Substitutions in a nanobody designed against a UBTD2-type domain

The target is a DC-UbP/UBTD2 N-terminal domain-containing protein from the CS clade.

Target sequence: MGCASSTPVEEGTTGSNPFDALPAKEKPTKQYARPKWKSQEPMTLSQLQKKREEFWDTQPHYGGDRNIWDALKAACEADQETAKLLIESAGIIVAAHDMTVCYDERGAKYELPKYVLSEPVNLAKDQ

Starting nanobody, numbered sequentially along the chain: QVQLQESGGGLVQPGGSLRLSCAASGSVVSSSHVGWYRQAPGKQREPVAISLNNGGTAYAEPVKGRFTISRDNAQNKVYLQMNSLKPEDTAVYYCWLRRVSSGAESWGQGTQVTVSS

In silico complex, binder last:
């Protein structure tokens, strides 16, 4: 997880702001759809929740603004309209249509794994 | 189960003010995200103002600068101060609470706000 503005594209050109070099699929958007994905190994809801808790507990230690991480967590746990309000009020720029790539107003990058954004299509039942 | 009860709605002229209150059962406001949503006739319910448990706030664009969410953790209450009210603010306003630890949500029954001359 990086806060560096240049990580998704390494252009090396002078004078570019971090958003000019973004891949086409990472263009800014105001549609905050959740990704559809399949886990490589089926997981239960309990395992998913534990994995999510570990992500949110650890990522702010590696960089980024704590307030942005807090807003992103609340947004990921919210419905679409509430997530939109939280993201826009925090000045967060969603650069991928499925919310997996976000930036703050300073250009710091916040990458969200699909598992904090939605349940996998192959979610297993808890035993 | 957290119960939420709104009060303070009513009829007000354009440009007027109202203060909505929400009383929560139990001592849960300090450990929760809280907010206000509204639903106008013929529209879907939408978020208006959110106060995150960490103190951050968020406001829908049409209400920024006019509405202020606040909370009183000691009295277990949530407030929405609504100033410079407009006819488009007419809606049923719902108090909302989500426990941070469990994600459990609670909703109030709503209070009507009508802005009309």
């Amino acid at each position: 997880m990086g806060c560096a503005s240049s990580t998704p594209v390494e252009e090396g050109t002078t004078g570019s702001n971090p958003f000019d070099a973004l891949p086409a699929k990472e263009k800014p958007t105001k549609q905050y759809a959740r990704p559809k994905w399949k886990s490589q190994e089926p997981m239960t809801l309990s395992q998913l929740q534990k994995k999510r808790e570990e992500f949110w507990d650890t990522q702010p230690h590696y960089g980024g603004d704590r307030n942005i991480w807090d807003a992103l967590k609340a947004a990921c746990e919210a419905d679409q309209e509430t997530a939109k309000l939280l993201i826009e009020s925090a000045g967060i720029i969603v650069a991928a249509h499925d919310m997996t790539v976000c930036y703050d107003e300073r250009g710091a990058k916040y990458e969200l794994p699909k598992y904090v954004l939605s349940e996998p299509v192959n979610l297993a039942k808890d035993q | 189960q957290v119960q939420l009860q709104e009060s303070g709605g009513g009829l007000v002229q354009p440009g007027g003010s109202l203060r909505l209150s929400c009383a929560a059962s139990g001592s849960v406001v300090s450990s929760s995200h809280v907010g206000w949503y509204r639903q106008a006739p013929g529209k879907q319910r939408e978020p208006v103002a959110i106060s995150l448990n960490n103190g951050g706030t968020a406001y829908a664009e049409p209400v920024k600068g006019r509405f202020t969410i606040s909370r009183d953790n000691a009295q277990n209450k949530v407030y929405l101060q609504m100033n410079s009210l407009k006819p488009e603010d007419t809606a049923v306003y719902y108090c909302w609470l989500r426990r941070v630890s469990s994600g459990a949500e609670s909703w109030g029954q709503g209070t009507q706000v009508t802005v009309s001359s």

All structures and binding outcomes described here are computational predictions, not measurements.

Variant 1 carries A58I in CDR2, where the alanine packs against target L85 and L86. It is a far poorer predicted binder than its parent, the starting design, and has no reliable pose. A branched side chain probably needs more room than this helical surface allows.

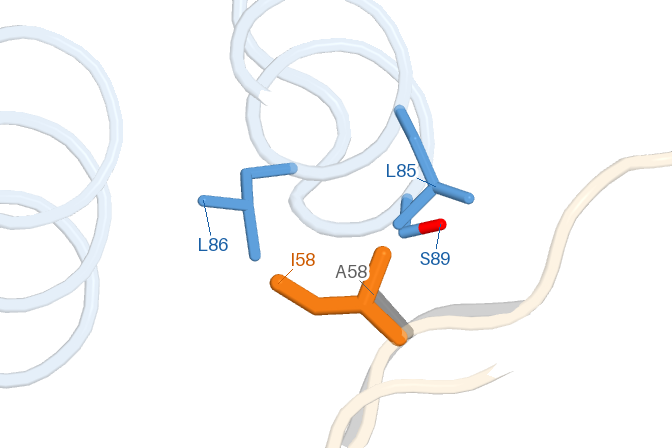
A58I on the parent's pose near target L85, L86 and S89, with the old side chain gray, the new one orange and target residues blue. Only one of the repeated predictions is pictured each time, with dashes for its possible hydrogen bonds; the description keeps to bonds found in a majority of the models.

Variant 2 carries I50L/L52F/Y59F, all in CDR2. In the parent, I50 rests on target L85 and L86, L52 on A71 and L86, and the backbone of Y59 hydrogen-bonds to target S89. The variant underperforms badly in silico and cannot be placed with confidence. All three residues stay hydrophobic, so altered shape may be the problem.

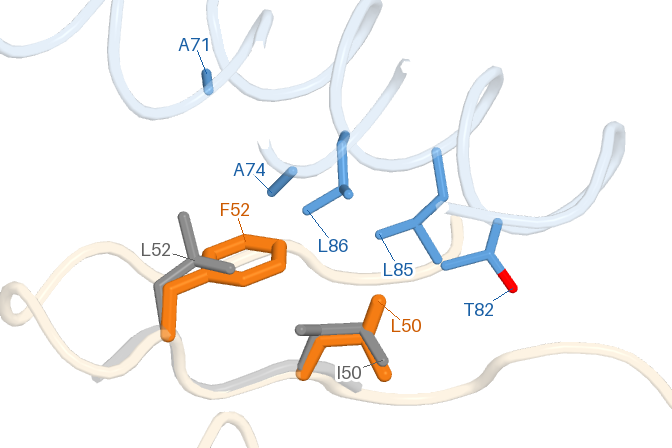
L52F and I50L on the parent's pose, with target A71, A74, T82, L85 and L86.

Variant 3, I50Q/Y59F/R98L, changes the same residues facing target L85, L86 and S89, along with CDR3 R98, which hydrogen-bonds to the backbone of target E77. It is expected to reduce affinity sharply. No dependable pose emerges, but a polar glutamine may suit the leucines poorly, and L98 cannot make a side-chain hydrogen bond.

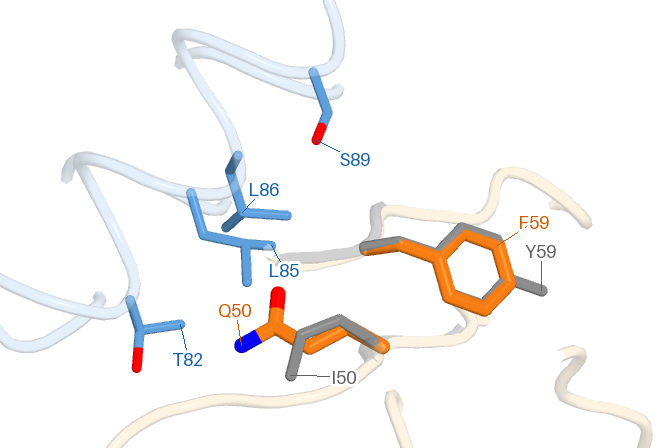
I50Q and Y59F on the parent's pose, with target T82, L85, L86 and S89.

Variant 4, I50L/Y59V/R98P, again alters the contacts with the target's leucine pair, S89 and E77. It is predicted to impair binding severely, and its placement is uncertain. Proline could distort the base of CDR3, although its effect is not isolated.

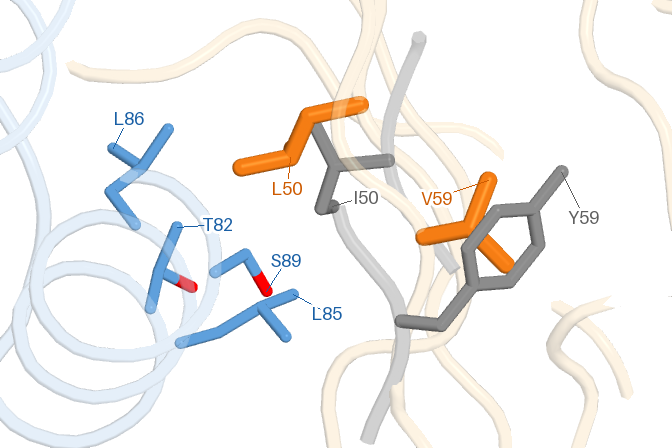
I50L and Y59V with target T82, L85, L86 and S89.

Variant 5 makes I50P/Y59F/R98D at those same contacts. It too is a much poorer predicted binder, with no trustworthy pose. Proline may disrupt the strand at position 50, and aspartate would bring negative charge toward target E77.

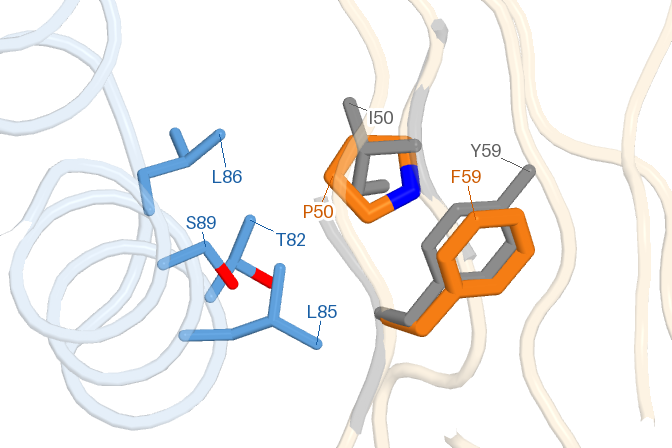
I50P and Y59F on the parent's pose, with target T82, L85, L86 and S89.

Variant 6 carries R99L, at a CDR3 residue with no consistent target contact. It outperforms the starting design in silico and becomes the parent. L99 makes no lasting contact either, and binder I50 stops packing against target L85. The contacts do not explain the gain.

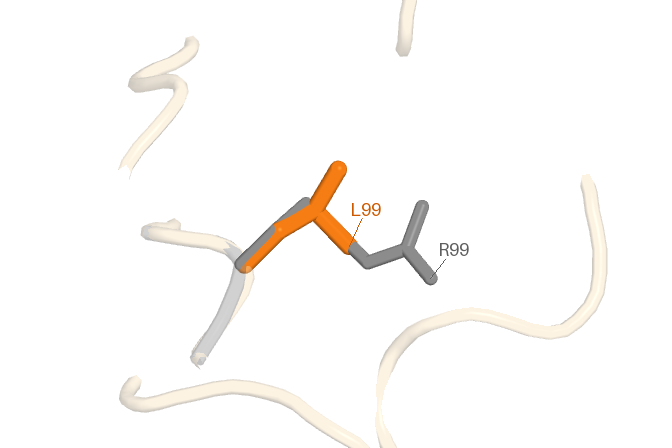
R99L, with the parent laid onto the variant's pose and no target residue near enough to draw.

Variant 7 carries H33D/I50L/N54D. H33 in CDR1 grazes target A74, I50 packs against L86, and N54 in CDR2 hydrogen-bonds to target N67 and D70. The combination is expected to reduce affinity greatly. D33 has no stable contact, L50 meets both target leucines, and binder L52 moves from target A71 to A74. D54 loses the hydrogen bonds and sits against target D70, making charge repulsion a likely contributor.

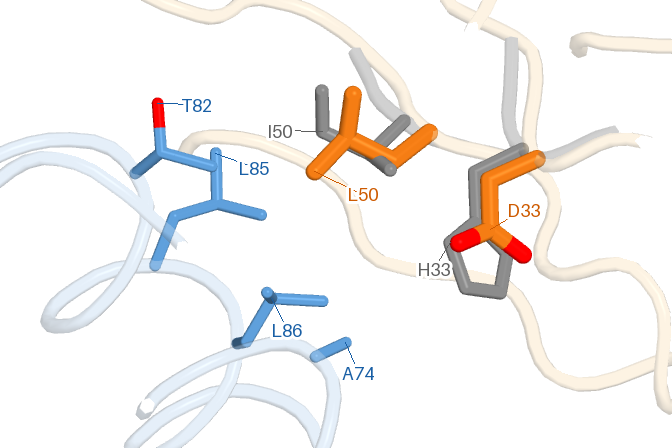
I50L and H33D with target A74, T82, L85 and L86.

Variant 8 carries H33S/L52F/Y59E. The parent's H33 lightly touches target A74, L52 packs against A71 and L86, and Y59 brushes L85 and S89. The variant falls far below the parent in silico and yields no reliable pose. Crowding by F52 is one possible cause, but the substitutions cannot be separated.

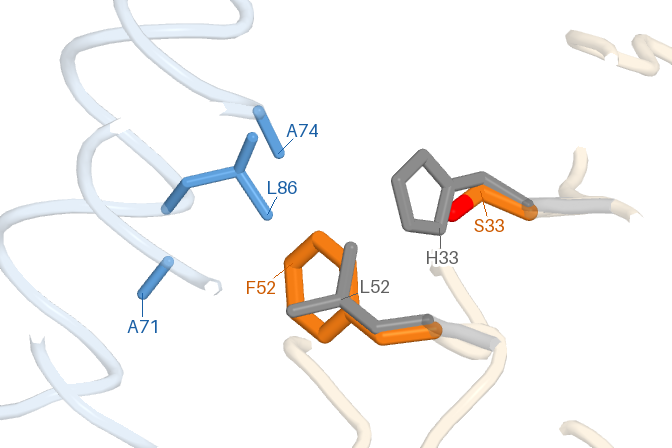
L52F and H33S on the parent's pose, with target A71, A74 and L86.

Variant 9 carries N54R/Y59R/R98Y. N54 hydrogen-bonds to target N67 and D70, Y59 skims L85 and S89, and R98 lies against E77 and bonds to its backbone. This is a better predicted binder and becomes the parent. In a shifted pose, Y98 packs against target A74 and E77 and hydrogen-bonds to E77, R54 rests on N67, and R59 grazes L85. Binder H33 now packs against target D70 and L86 and bonds to the D70 backbone, while binder L52 leaves L86. The gain may reflect this new seating as much as any one side chain.

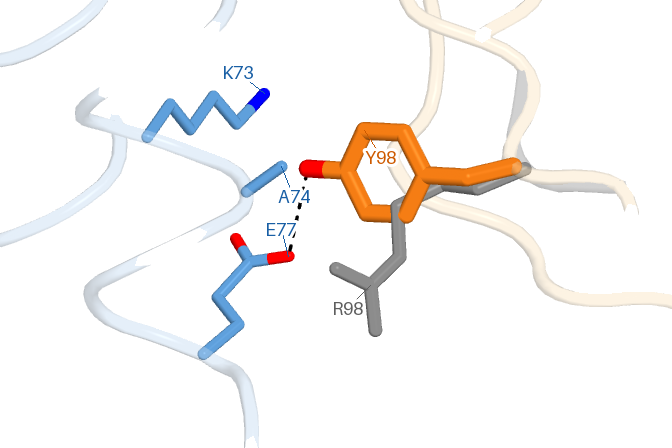
R98Y with target K73, A74 and E77, the parent laid onto the variant's pose.

Variant 10 carries H33F/R54N/R59F, replacing the histidine against target D70 and L86, the arginine on N67 and the arginine grazing L85. It is predicted to improve binding and is carried forward as the parent. F33 gives up the hydrogen bond but packs against target D70, A71, A74 and L86. N54 only brushes N67, and F59 brushes L85 and E88. Binder L52 loses target A71, and Y98 no longer packs against E77, though it keeps its hydrogen bond. A nonpolar ring covering the alanines and leucine plausibly helps, although H33F is not tested alone.

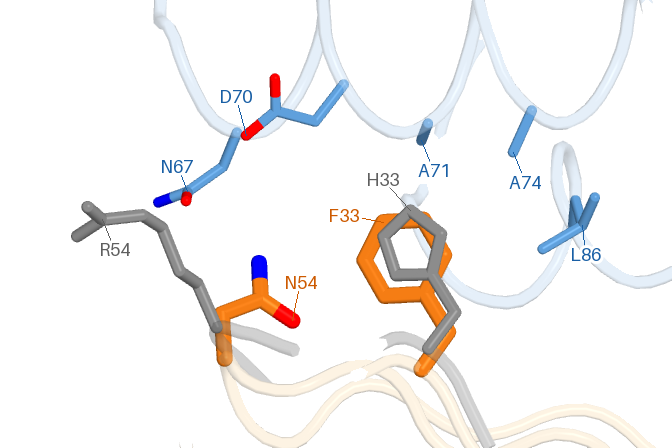
H33F and R54N with target N67, D70, A71, A74 and L86.

Variant 11 carries G56N/F59Y/Y98R. G56 in CDR2 lies just within reach of target S89, F59 skims L85 and E88, and Y98 contacts A74 and E77. Predicted binding is essentially unchanged, so the parent stays. N56 hydrogen-bonds to the target S89 backbone, Y59 keeps the light contacts, and R98 packs against A74 and forms a salt bridge with E77. Arginine and tyrosine appear able to do similar work at position 98.

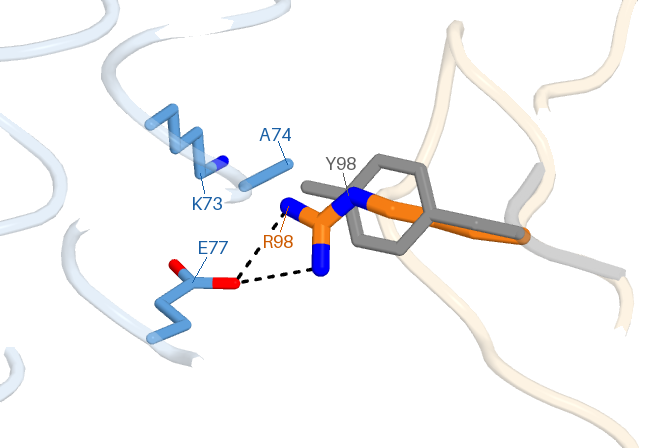
Y98R with target K73, A74 and E77.

Variant 12 carries L52W/A58T/G103Y. L52 now packs against target S89 and A90, A58 against L85, E88 and S89, and G103 in CDR3 grazes E77. The variant is predicted to impair binding heavily and has no dependable pose. Every substitution adds bulk, and threonine branches like the isoleucine of variant 1, which suggests crowding.

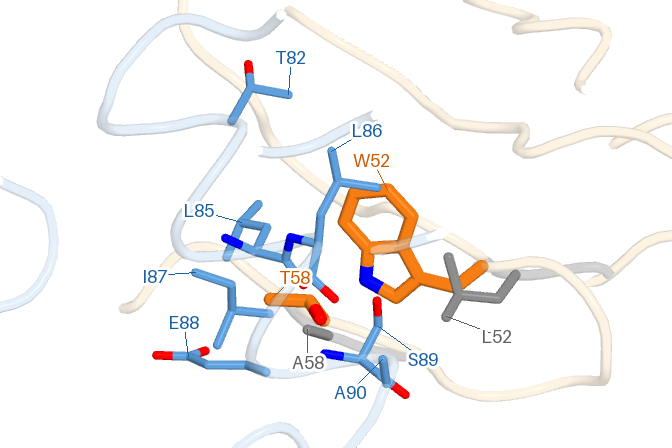
L52W and A58T on the parent's pose, with target T82, L85, L86, I87, E88, S89 and A90.

Variant 13, I50Y/N54D/G56D, alters the packing against target L85 and L86 and the faint contacts with N67 and S89. A large loss of affinity is expected, and the pose is uncertain. Tyrosine may be too large at position 50, and two added carboxylates may suit this acidic surface poorly.

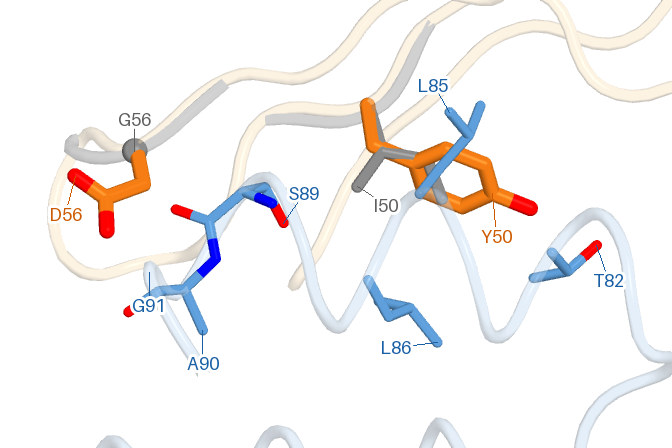
I50Y and G56D on the parent's pose, with target T82, L85, L86, S89, A90 and G91.

Variant 14 carries F33R/L52F/F59Y. F33 covers target D70, A71, A74 and L86, L52 meets S89 and A90, and F59 brushes L85 and E88. It strongly underperforms the parent in silico. The pose shifts, with R33 touching target A74 and forming a salt bridge with E77, but lying near the like-charged K73. F52 takes over target A71, A74 and L86, the Y59 backbone bonds to S89, and binder N54 bonds to D70. Binder Y37 loses its packing against target T82, and I50 and A58 lose L85. The new polar contacts apparently do not make up for the disturbed packing.

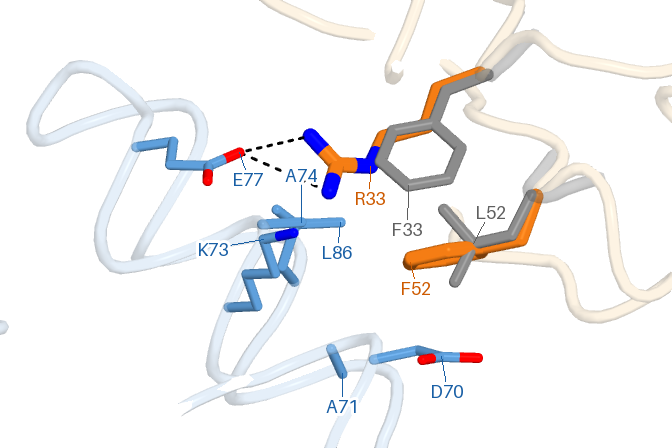
F33R and L52F with target D70, A71, K73, A74, E77 and L86, the parent laid onto the variant's pose.

Variant 15, F33Y/G56N/F59Y, changes the ring against target D70, A71, A74 and L86 and the light contacts with S89, L85 and E88. It performs about as well as the parent in silico and is not adopted. Y33 still covers target A71, A74 and L86 and bonds to the A71 backbone. N56 bonds to the target S89 backbone, Y59 grazes L85, and binder K64 gains a salt bridge with E88. Preserved aromatic packing may matter more than these added polar contacts.

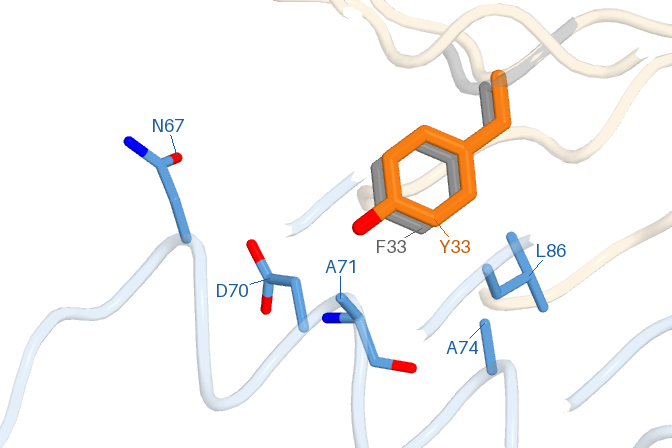
F33Y with target N67, D70, A71, A74 and L86.

The best design is variant 10, which differs from the start by H33F/Y59F/R98Y/R99L. It is a far better predicted binder than the starting nanobody, with a confidently modelled interface.

Final sequence: QVQLQESGGGLVQPGGSLRLSCAASGSVVSSSFVGWYRQAPGKQREPVAISLNNGGTAFAEPVKGRFTISRDNAQNKVYLQMNSLKPEDTAVYYCWLYLVSSGAESWGQGTQVTVSS

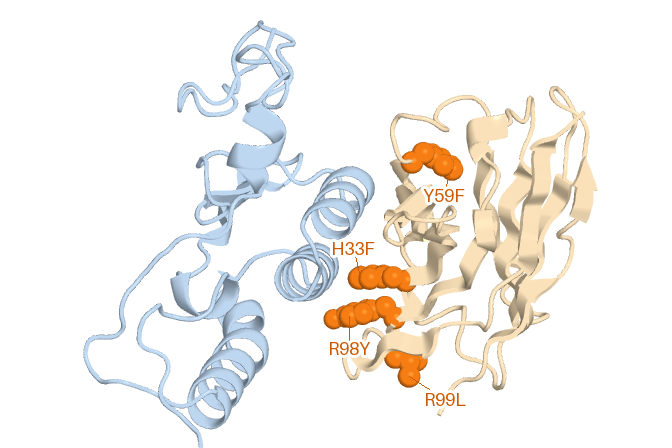
The final complex, with the target pale blue, the binder pale orange and side chains that differ from the start as orange spheres.

The predictions favor close, largely nonpolar packing against the target's helices. Binder position 33 suits phenylalanine or tyrosine over target A71, A74 and L86. Position 98 suits tyrosine or arginine, which can both lie against A74 and bond to E77. Leucine is favored over arginine at 99, for no evident reason, while position 59 is peripheral and accepts several residues.

The predictions also favor keeping binder I50 against target L85 and L86, L52 against S89 and A90, and the small A58 against L85, E88 and S89. Every variant altering one of these fares much worse, though only A58I is tested alone. Framework Y37 on target T82, P47 on E81, T82 and L85, and CDR3 V100 on D70 complete the interface and are never varied. The features to avoid appear to be extra bulk at 50, 52 and 58, negative charge near target D70 or E77, and polar contacts gained at the cost of hydrophobic packing.